A cysteine marks this site on a bacterial glutaredoxin, sitting where a loop turns into a helix. Glutaredoxins are small redox proteins that use such a cysteine for thiol-disulfide exchange. The binder is an antibody Fv, and each mutant is built on the best design so far. No experiment stands behind what follows: the structures are modelled, and every effect on binding is computed.

The target sequence: MTSKIKIYSTKSCPYCIRAKSYFAANDLKFEEIDLTNNFSEIDRIKAKTGHRTVPLIFVNEQFIGGYTDMISKIESGELVLK

The starting antibody: VH: EVQLQESGPSLVKPSQTLSLTCSVTGDSITSNEWSWIRKFPGNKLEYMGYIINSGSTGYHPSLKSRISITRDTSKNQYYLQLNSVTTEDTATYYCASHNGEVWGAGTTVTVSS VL: DIVLTQSPATLSVTPGDSVSLSCRASQSGNIEFHWYQQKSHESPRLLIKYVNHLLSGIPSRFSGSGSGTDFTLSINSVETEDFGMYFCQQQEEDLDTFGGGTKLEIK

Predicted structure:
Amino acid sequence: MTSKIKIYSTKSCPYCIRAKSYFAANDLKFEEIDLTNNFSEIDRIKAKTGHRTVPLIFVNEQFIGGYTDMISKIESGELVLK
Amino acid sequence: EVQLQESGPSLVKPSQTLSLTCSVTGDSITSNEWSWIRKFPGNKLEYMGYIINSGSTGYHPSLKSRISITRDTSKNQYYLQLNSVTTEDTATYYCASHNGEVWGAGTTVTVSS
Amino acid sequence: DIVLTQSPATLSVTPGDSVSLSCRASQSGNIEFHWYQQKSHESPRLLIKYVNHLLSGIPSRFSGSGSGTDFTLSINSVETEDFGMYFCQQQEEDLDTFGGGTKLEIK
């Protein structure tokens, strides 16, 4: 039962890089939606989620927040990725 | 057309609470993110905090102990409360939309005895 | 915390000159990098969002560039209406910050 991870990111985003590095280090598969230079889509997904920055991370179709939200939830045991 | 207007006192004494109102027209307060920004003498800008469509807030770490941003959806207004002000809080205060495209005219607040 | 350092603090030019304003981030930047203009007695005006996306209604003589920690606002052939303060801004998950500003003034 593998977690379905989707990340909305841009190429130069430091927290996006950290999130992807975390996934790679833990052998977690993910789908990346690269929003570099896609300004209308950046604005759309921010409005949909209420989240102010990239990355925007979804697990099993549920919005969980950005990188720091994800790490906090993993550390607390609220979120388990596999 | 979205318009923002700040209102509140122009003079506040040290140790008191600064309370400002942002009135929003042309958009629903619950459909966007709204922020407070201030400009100090010397032209330095500081992003103070925001309130998003869910009602959640975020604050600048240096202000976290004394700032509150709230809203009243029935009046289509959001508010800044800054406790325990000092002369260093003298600034022009702006309300602004999430994307930085719409700003109020600003209101100058002097903190002085 | 990310600190934005703008340079120069003041830039004195003659109308018609082309200029570049620098903003350097203390850490690698987020794609949420924006530029504002503020003229005397006016509210800040957003010029460019996401490093290089010029807003509708902003003259095409303005452009933005940069990546990593180094970002630039360019004005090709400065006009008299362009004099004022310019601020860079970055947004990250927990904190938005502004640069200290560059004053563009007539020589």

Antibody residues carry H: for the heavy chain or L: for the light chain, and are numbered sequentially along each chain. Target residues have no prefix.

## Mutant 1: across the light-chain loops

The mutations are tyrosine in place of L:Ile31 in CDR-L1, arginine in place of L:Tyr50 in CDR-L2 and phenylalanine in place of L:Glu92 in CDR-L3. The starting antibody cannot be placed reliably on the target, so the old residues have no known contacts.

Computed binding goes down. The mutant's placement is also uncertain, leaving no structural explanation.

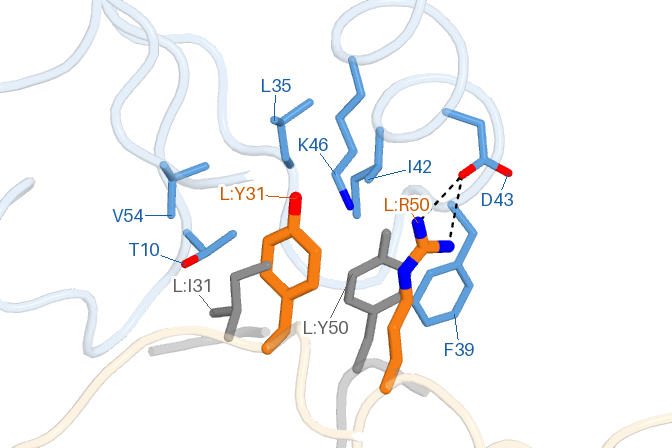
Arginine in place of L:Tyr50 and tyrosine in place of L:Ile31, with old side chains gray, new ones orange, and target residues such as Phe39 and Lys46 blue. Throughout, dashed lines are the polar contacts of just the one model drawn; some don't hold up in repeat predictions, and the text doesn't count them.

## Mutant 2: a stretch of CDR-L1

Next come valine in place of L:Gly29, tyrosine in place of L:Asn30, threonine in place of L:Ile31 and tryptophan in place of L:Glu32, again with no known contacts to lose.

This mutant ranks lower, with no dependable model to say why. The starting design stays.

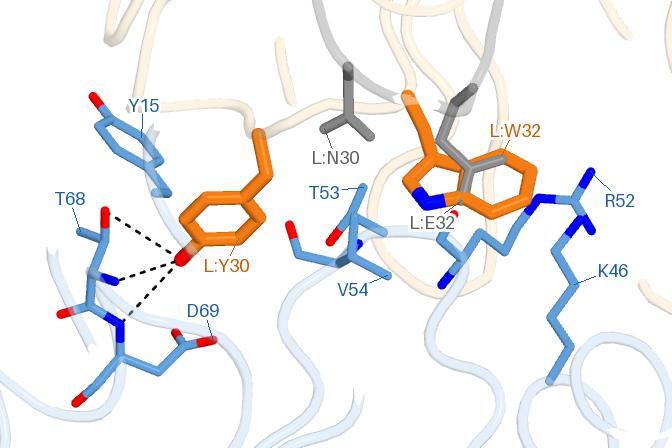
Tryptophan in place of L:Glu32 and tyrosine in place of L:Asn30, with the target's Tyr15, Lys46 and Arg52.

## Mutant 3: CDR-H1 and CDR-H3

The heavy chain receives histidine in place of H:Asn32 in CDR-H1, plus glutamine in place of H:Asn99 and tyrosine in place of H:Glu101 in CDR-H3. None of the old residues has a known partner.

Predicted affinity rises, and all three mutations carry forward. The antibody now has a defined pose, with H:Tyr101 against Asp43, H:Gln99 grazing Asp43 and Lys46, and H:His32 just reaching Ala47. Removing a negative charge near Asp43 may help, though no mutation is tested alone.

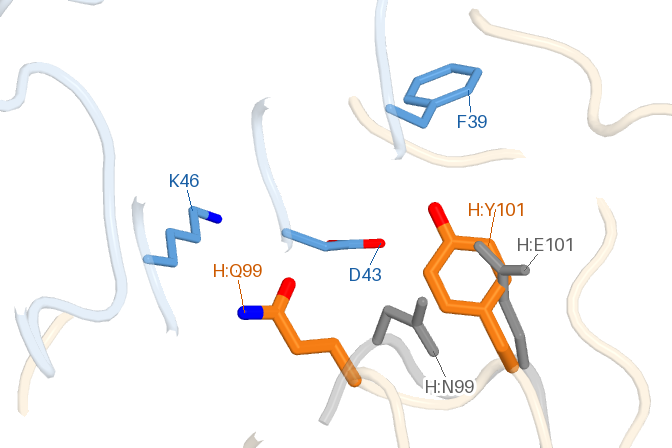
Tyrosine in place of H:Glu101 and glutamine in place of H:Asn99 near Asp43 and Lys46, with the old binder overlaid on the new pose.

## Mutant 4: a tyrosine on each chain

This mutant has phenylalanine in place of H:Tyr50, a CDR-H2 residue lying against Arg52, and glycine in place of L:Tyr50, which rests on Phe39 and Ile42 and hydrogen-bonds to Lys46.

It is predicted to bind much more weakly, and its pose becomes uncertain. Stripping a ring from a hydrophobic patch of helix is a plausible cause, but the missing heavy-chain hydroxyl could also matter.

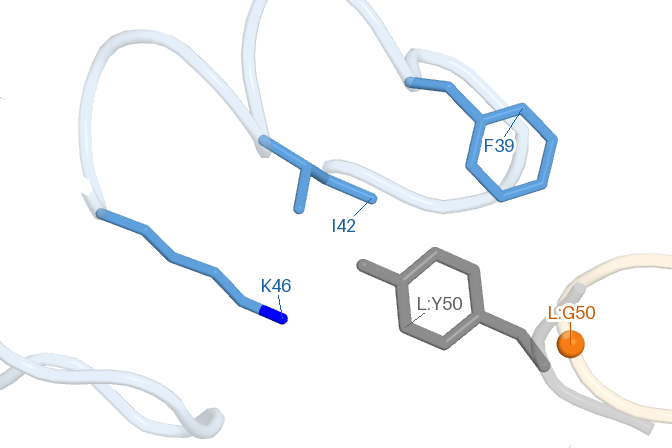
Glycine in place of L:Tyr50, with Phe39, Ile42 and Lys46.

## Mutant 5: two aspartates

Aspartate goes in place of H:Glu33, which forms a salt bridge with Arg52, and in place of L:Asn30, which contacts Tyr15 and hydrogen-bonds to the Val54 backbone.

Computed binding goes down sharply, and no reliable pose emerges. Aspartate has glutamate's charge but is one carbon shorter, so it may struggle to reach Arg52. The light-chain mutation's share is unknown.

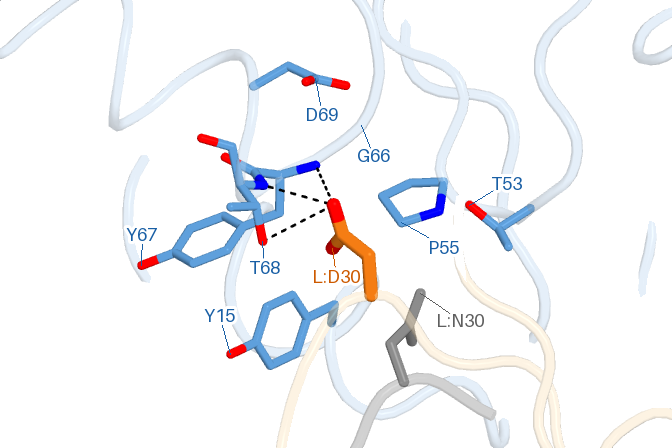
Aspartate in place of L:Asn30, with Tyr15, Thr53 and Thr68.

## Mutant 6: changes of size

Threonine in place of H:Ser31 and glutamate in place of L:Asp94 alter residues that brush Ala47 and Arg52, respectively. They come with serine in place of L:Asn30, beside Tyr15 and Val54, and tryptophan in place of L:Tyr50, on Phe39, Ile42 and Lys46.

The mutant ranks lower. L:Trp50 covers Phe39, Ile42 and Asp43 but lacks the hydrogen bond to Lys46, while L:Ser30 meets Cys13 and gives up the bond to Val54. L:Glu94 finds no steady partner, and L:Gln91 lets go of Arg52. These lost polar contacts probably outweigh the new packing.

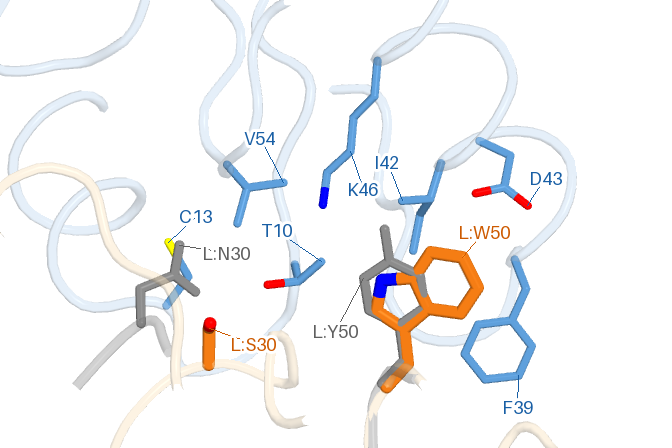
Serine in place of L:Asn30 and tryptophan in place of L:Tyr50 near Cys13, Phe39 and Ile42, with the old binder overlaid on the new pose.

## Mutant 7: CDR-L2 and CDR-L3

Here the mutations are aspartate in place of L:His53, which leans on Phe39, and glycine in place of L:Glu93, which leans on His51.

Predicted affinity falls steeply, and the antibody's position is no longer clear. Glycine may loosen CDR-L3 as well as remove a contact, although the two effects cannot be separated.

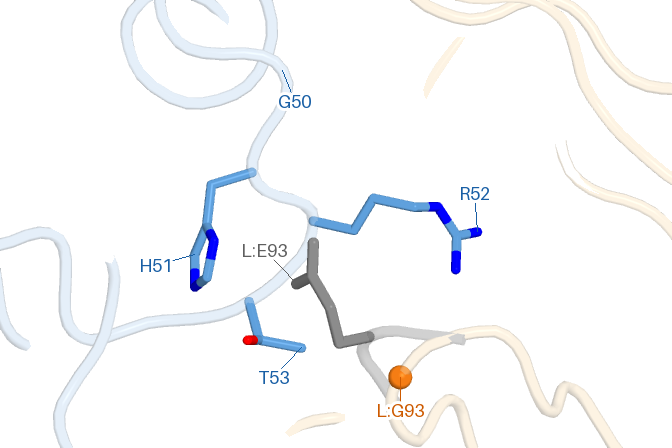
Glycine in place of L:Glu93 near His51 and Arg52, with the mutant overlaid on the earlier pose.

## Mutant 8: arginines in CDR-H2

Arginine goes in place of both H:Tyr50, which contacts Arg52, and H:Asn53, which hydrogen-bonds to the Ala47 backbone. The mutant also has glutamate in place of H:Ser31, at the edge of Ala47, and isoleucine in place of L:Tyr50, the partner of Phe39, Ile42 and Lys46.

It is predicted to bind more weakly and has no trustworthy pose. Added positive charge probably suits the surroundings of Arg52 poorly, and isoleucine offers neither tyrosine's ring nor its hydroxyl.

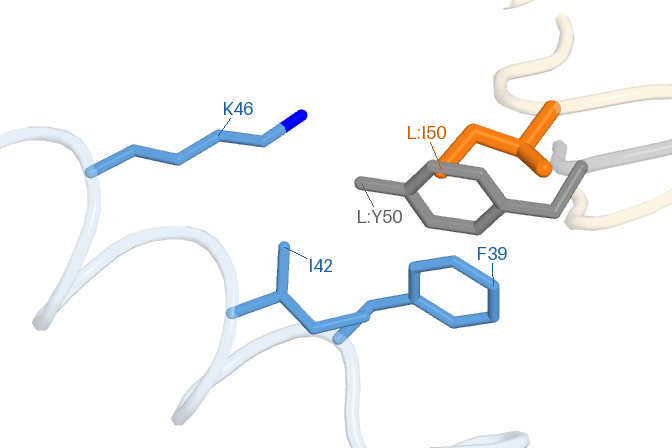
Isoleucine in place of L:Tyr50, with Phe39, Ile42 and Lys46.

## Mutant 9: charges in four loops

Lysine in place of H:Ile52 and tyrosine in place of L:Glu93 change the residues resting on Gly50 and His51, respectively. Aspartate returns in place of L:Asn30, by Tyr15 and Val54, and in place of L:His53, on Phe39.

Computed binding goes up, making this the best design so far. The pose shifts. L:Asp30 now hydrogen-bonds to Thr10 and the backbone of Lys11, Ser12 and Cys13, a likely good fit because backbone NH groups readily cradle a carboxylate. L:Tyr93 lies against Pro14 and Tyr15, L:Asp53 stays on Phe39, and H:Lys52 skims Gly50, His51 and Asp69.

Both aspartates appear earlier in mutants that rank far lower, so their value may depend on the accompanying mutations and the pose.

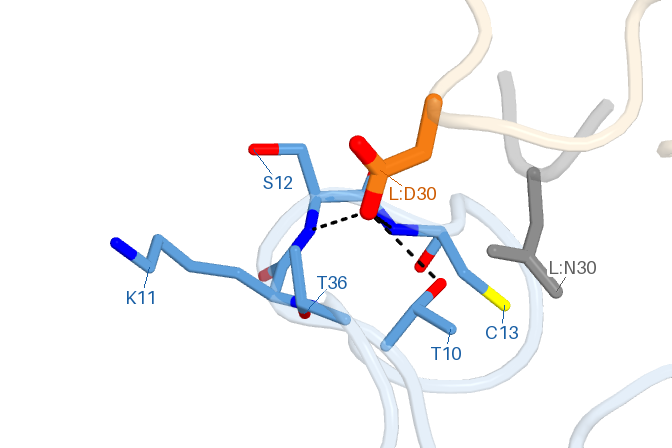
Aspartate in place of L:Asn30 near Thr10, Lys11, Ser12 and Cys13, with the old binder overlaid on the new pose.

## Mutant 10: two acids in CDR-L3

This mutant carries histidine in place of L:Glu92, which sits against Pro14, and leucine in place of L:Asp94, now against Tyr15.

It ranks far lower. The pose moves again, bringing both new residues to Arg52, while L:Asp30 loses its hydrogen bonds to Thr10 and Lys11. Some of the cost therefore seems to arise outside the mutated loop.

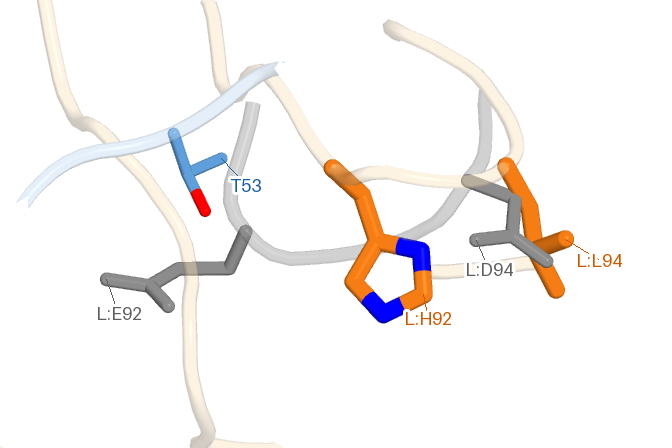
Histidine in place of L:Glu92 and leucine in place of L:Asp94 near Thr53, with the old binder overlaid on the new pose.

## Mutant 11: threonine and leucine

The light chain takes threonine in place of L:Ser28, which only grazes Pro14, and leucine in place of L:Tyr50, which now covers Phe39, Ile42 and Asp43 and hydrogen-bonds to Asp43.

A large fall in predicted affinity follows, with no settled pose. Hydrophobic bulk alone seems a poor substitute for this tyrosine, though the threonine may contribute.

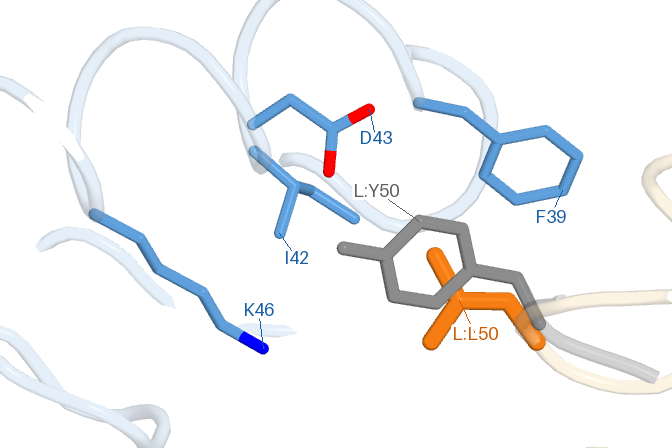
Leucine in place of L:Tyr50 near Phe39, Ile42 and Asp43, with the mutant overlaid on the earlier pose.

## Mutant 12: arginine and glutamate

Arginine in place of H:Trp34 changes a CDR-H1 residue with no lasting target contact. Glutamate in place of L:Asp94 lengthens a side chain touching Tyr15.

The mutant is predicted to bind more tightly, and both mutations are kept. L:Glu94 retains Tyr15 and hydrogen-bonds to Arg52 through its own backbone. H:Arg34 has no steady partner, but H:Glu33 gains a backbone-to-backbone bond with Gly50, and H:Asn53 bonds to the Thr49 backbone. The loops may be settling differently. The same glutamate makes no steady contact in mutant 6, so context probably matters.

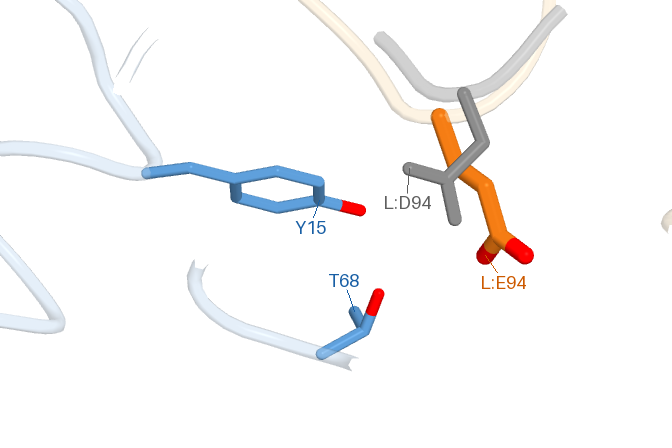
Glutamate in place of L:Asp94, with Tyr15 and Thr68.

## Mutant 13: branched side chains

Valine goes in place of L:Glu32, which forms a salt bridge with Lys46 and touches Val54. Isoleucine goes in place of L:Val51, which has no regular target contact.

Computed binding goes down a long way. L:Ile51 reaches Phe39, but L:Val32 hardly meets Lys46, and L:Asp30 loses its bond to Cys13. The missing salt bridge is a likely cause, since valine cannot balance a lysine's charge.

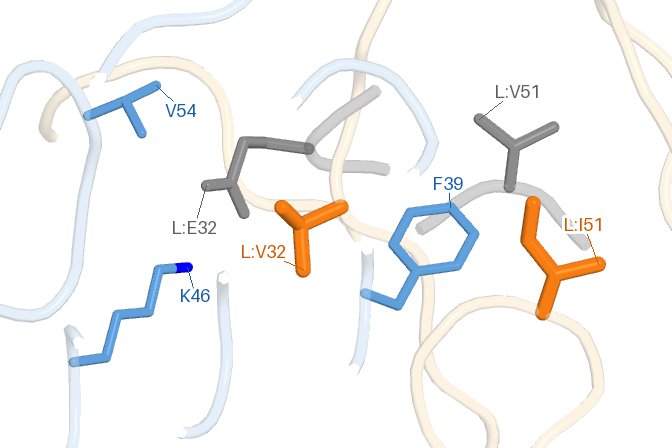
Valine in place of L:Glu32 and isoleucine in place of L:Val51, with Phe39, Lys46 and Val54.

## Mutant 14: tyrosines and aspartates

Aspartate in place of H:Tyr50 and proline in place of H:Tyr101 replace residues in faint contact with Arg52 and Asp43, respectively. Threonine in place of L:Asp30 changes the partner of the Thr10 to Cys13 loop, and asparagine in place of L:Asp96 changes a salt-bridge partner of Arg52.

Predicted affinity falls heavily, and the pose is unresolved. Neutralizing two well-paired carboxylates could explain it, as could a proline distorting CDR-H3.

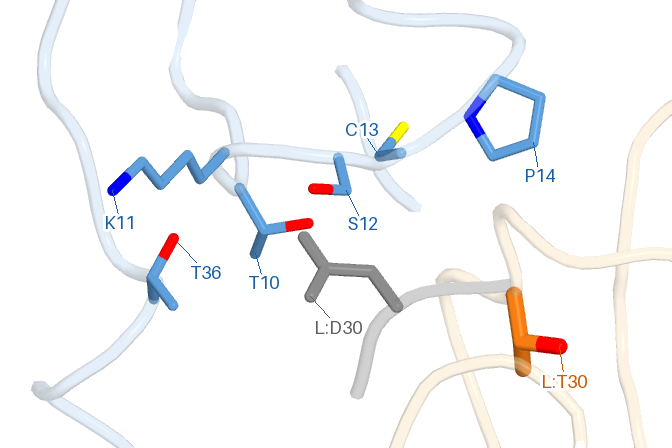
Threonine in place of L:Asp30 near Thr10, Ser12 and Cys13, with the mutant overlaid on the earlier pose.

## Mutant 15: CDR-H3 and CDR-L2

The mutations are leucine in place of H:His98, which presses against Lys46 and Arg52, and threonine in place of L:Asn52, which brushes Phe39.

This mutant ranks higher and becomes the best design so far. L:Thr52 still only brushes Phe39, and H:Leu98 scarcely reaches Arg52. Neighbouring H:Gln99, however, now settles against Lys46, Gly50 and Arg52, so the gain may come indirectly from a better-seated CDR-H3.

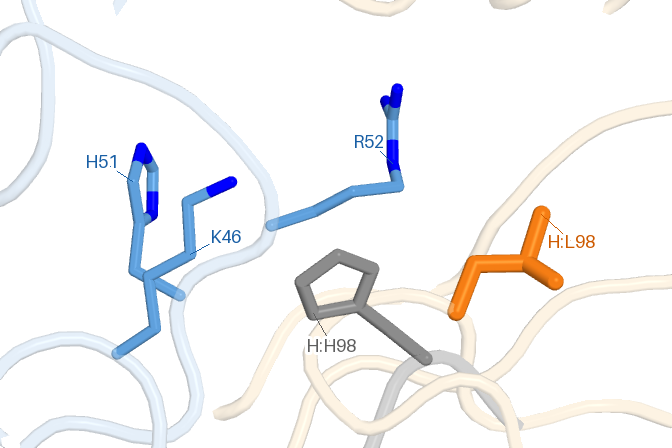
Leucine in place of H:His98, with Lys46, His51 and Arg52.

## Mutant 16: leucine and glycine

Leucine goes in place of H:Ser31, which lightly touches Thr49 and Gly50. Glycine goes in place of L:Asp53, which rests on Phe39 but lies close to the like charge of Asp43.

The pair is predicted to bind far more weakly. H:Leu31 makes only glancing contacts, and L:Gly53 keeps little hold on Phe39. H:Lys52 loses its packing against Asp69, as does H:Gln99 against Gly50 and Arg52. Any relief of charge repulsion is apparently outweighed.

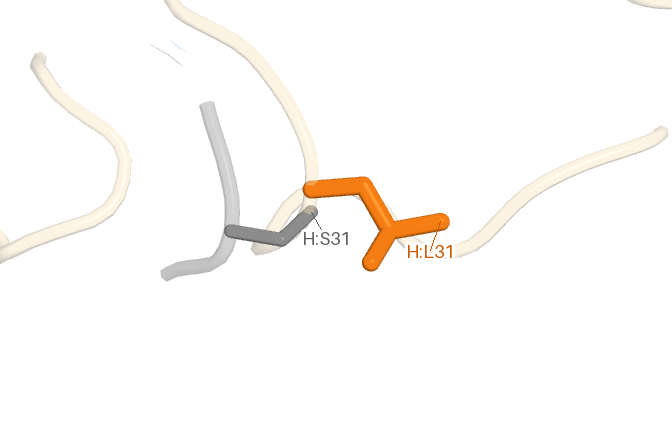
Leucine in place of H:Ser31, with no target residue close enough to draw.

## What this target wants

The best design overall is mutant 15, which also inherits the mutations of mutants 3, 9 and 12. It ranks far higher than the start, and its interface is predicted with confidence.

Its sequence: VH: EVQLQESGPSLVKPSQTLSLTCSVTGDSITSHERSWIRKFPGNKLEYMGYIKNSGSTGYHPSLKSRISITRDTSKNQYYLQLNSVTTEDTATYYCASLQGYVWGAGTTVTVSS VL: DIVLTQSPATLSVTPGDSVSLSCRASQSGDIEFHWYQQKSHESPRLLIKYVTDLLSGIPSRFSGSGSGTDFTLSINSVETEDFGMYFCQQQEYELDTFGGGTKLEIK

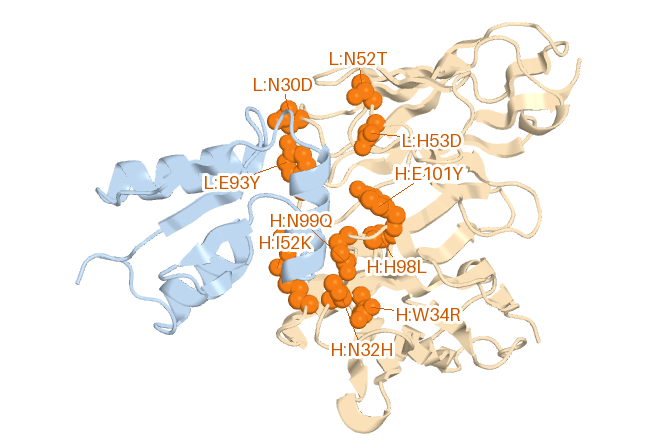
The whole final complex, with the target pale blue, the binder pale orange and side chains that differ from the start as orange spheres.

The predictions favor well-placed acidic side chains. L:Asp30 caps the loop leading into Cys13, L:Glu32 pairs with Lys46, and H:Glu33 and L:Asp96 form salt bridges with Arg52. That arginine is further held by H:Tyr47, H:Gln99 and the backbone of L:Glu94, a residue that also bonds to Thr68. Where the target is acidic, lysines answer: L:Lys49 meets Asp43, and H:Lys52 meets Asp69.

They also favor tyrosines on the hydrophobic patches. L:Tyr93 covers Pro14 and Tyr15, beside L:Glu92. L:Tyr50 covers Phe39 and Ile42 while bonding to Asp43, and L:Ile31 and L:Asp53 add packing around Phe39.

Every mutant that replaces L:Tyr50 ranks lower, as do those that neutralize or shorten a salt-bridging acid or cut a packing side chain back to glycine. The mutations always come in groups, so these preferences are inferred, but the predictions favor keeping both the rings and the charge pairs.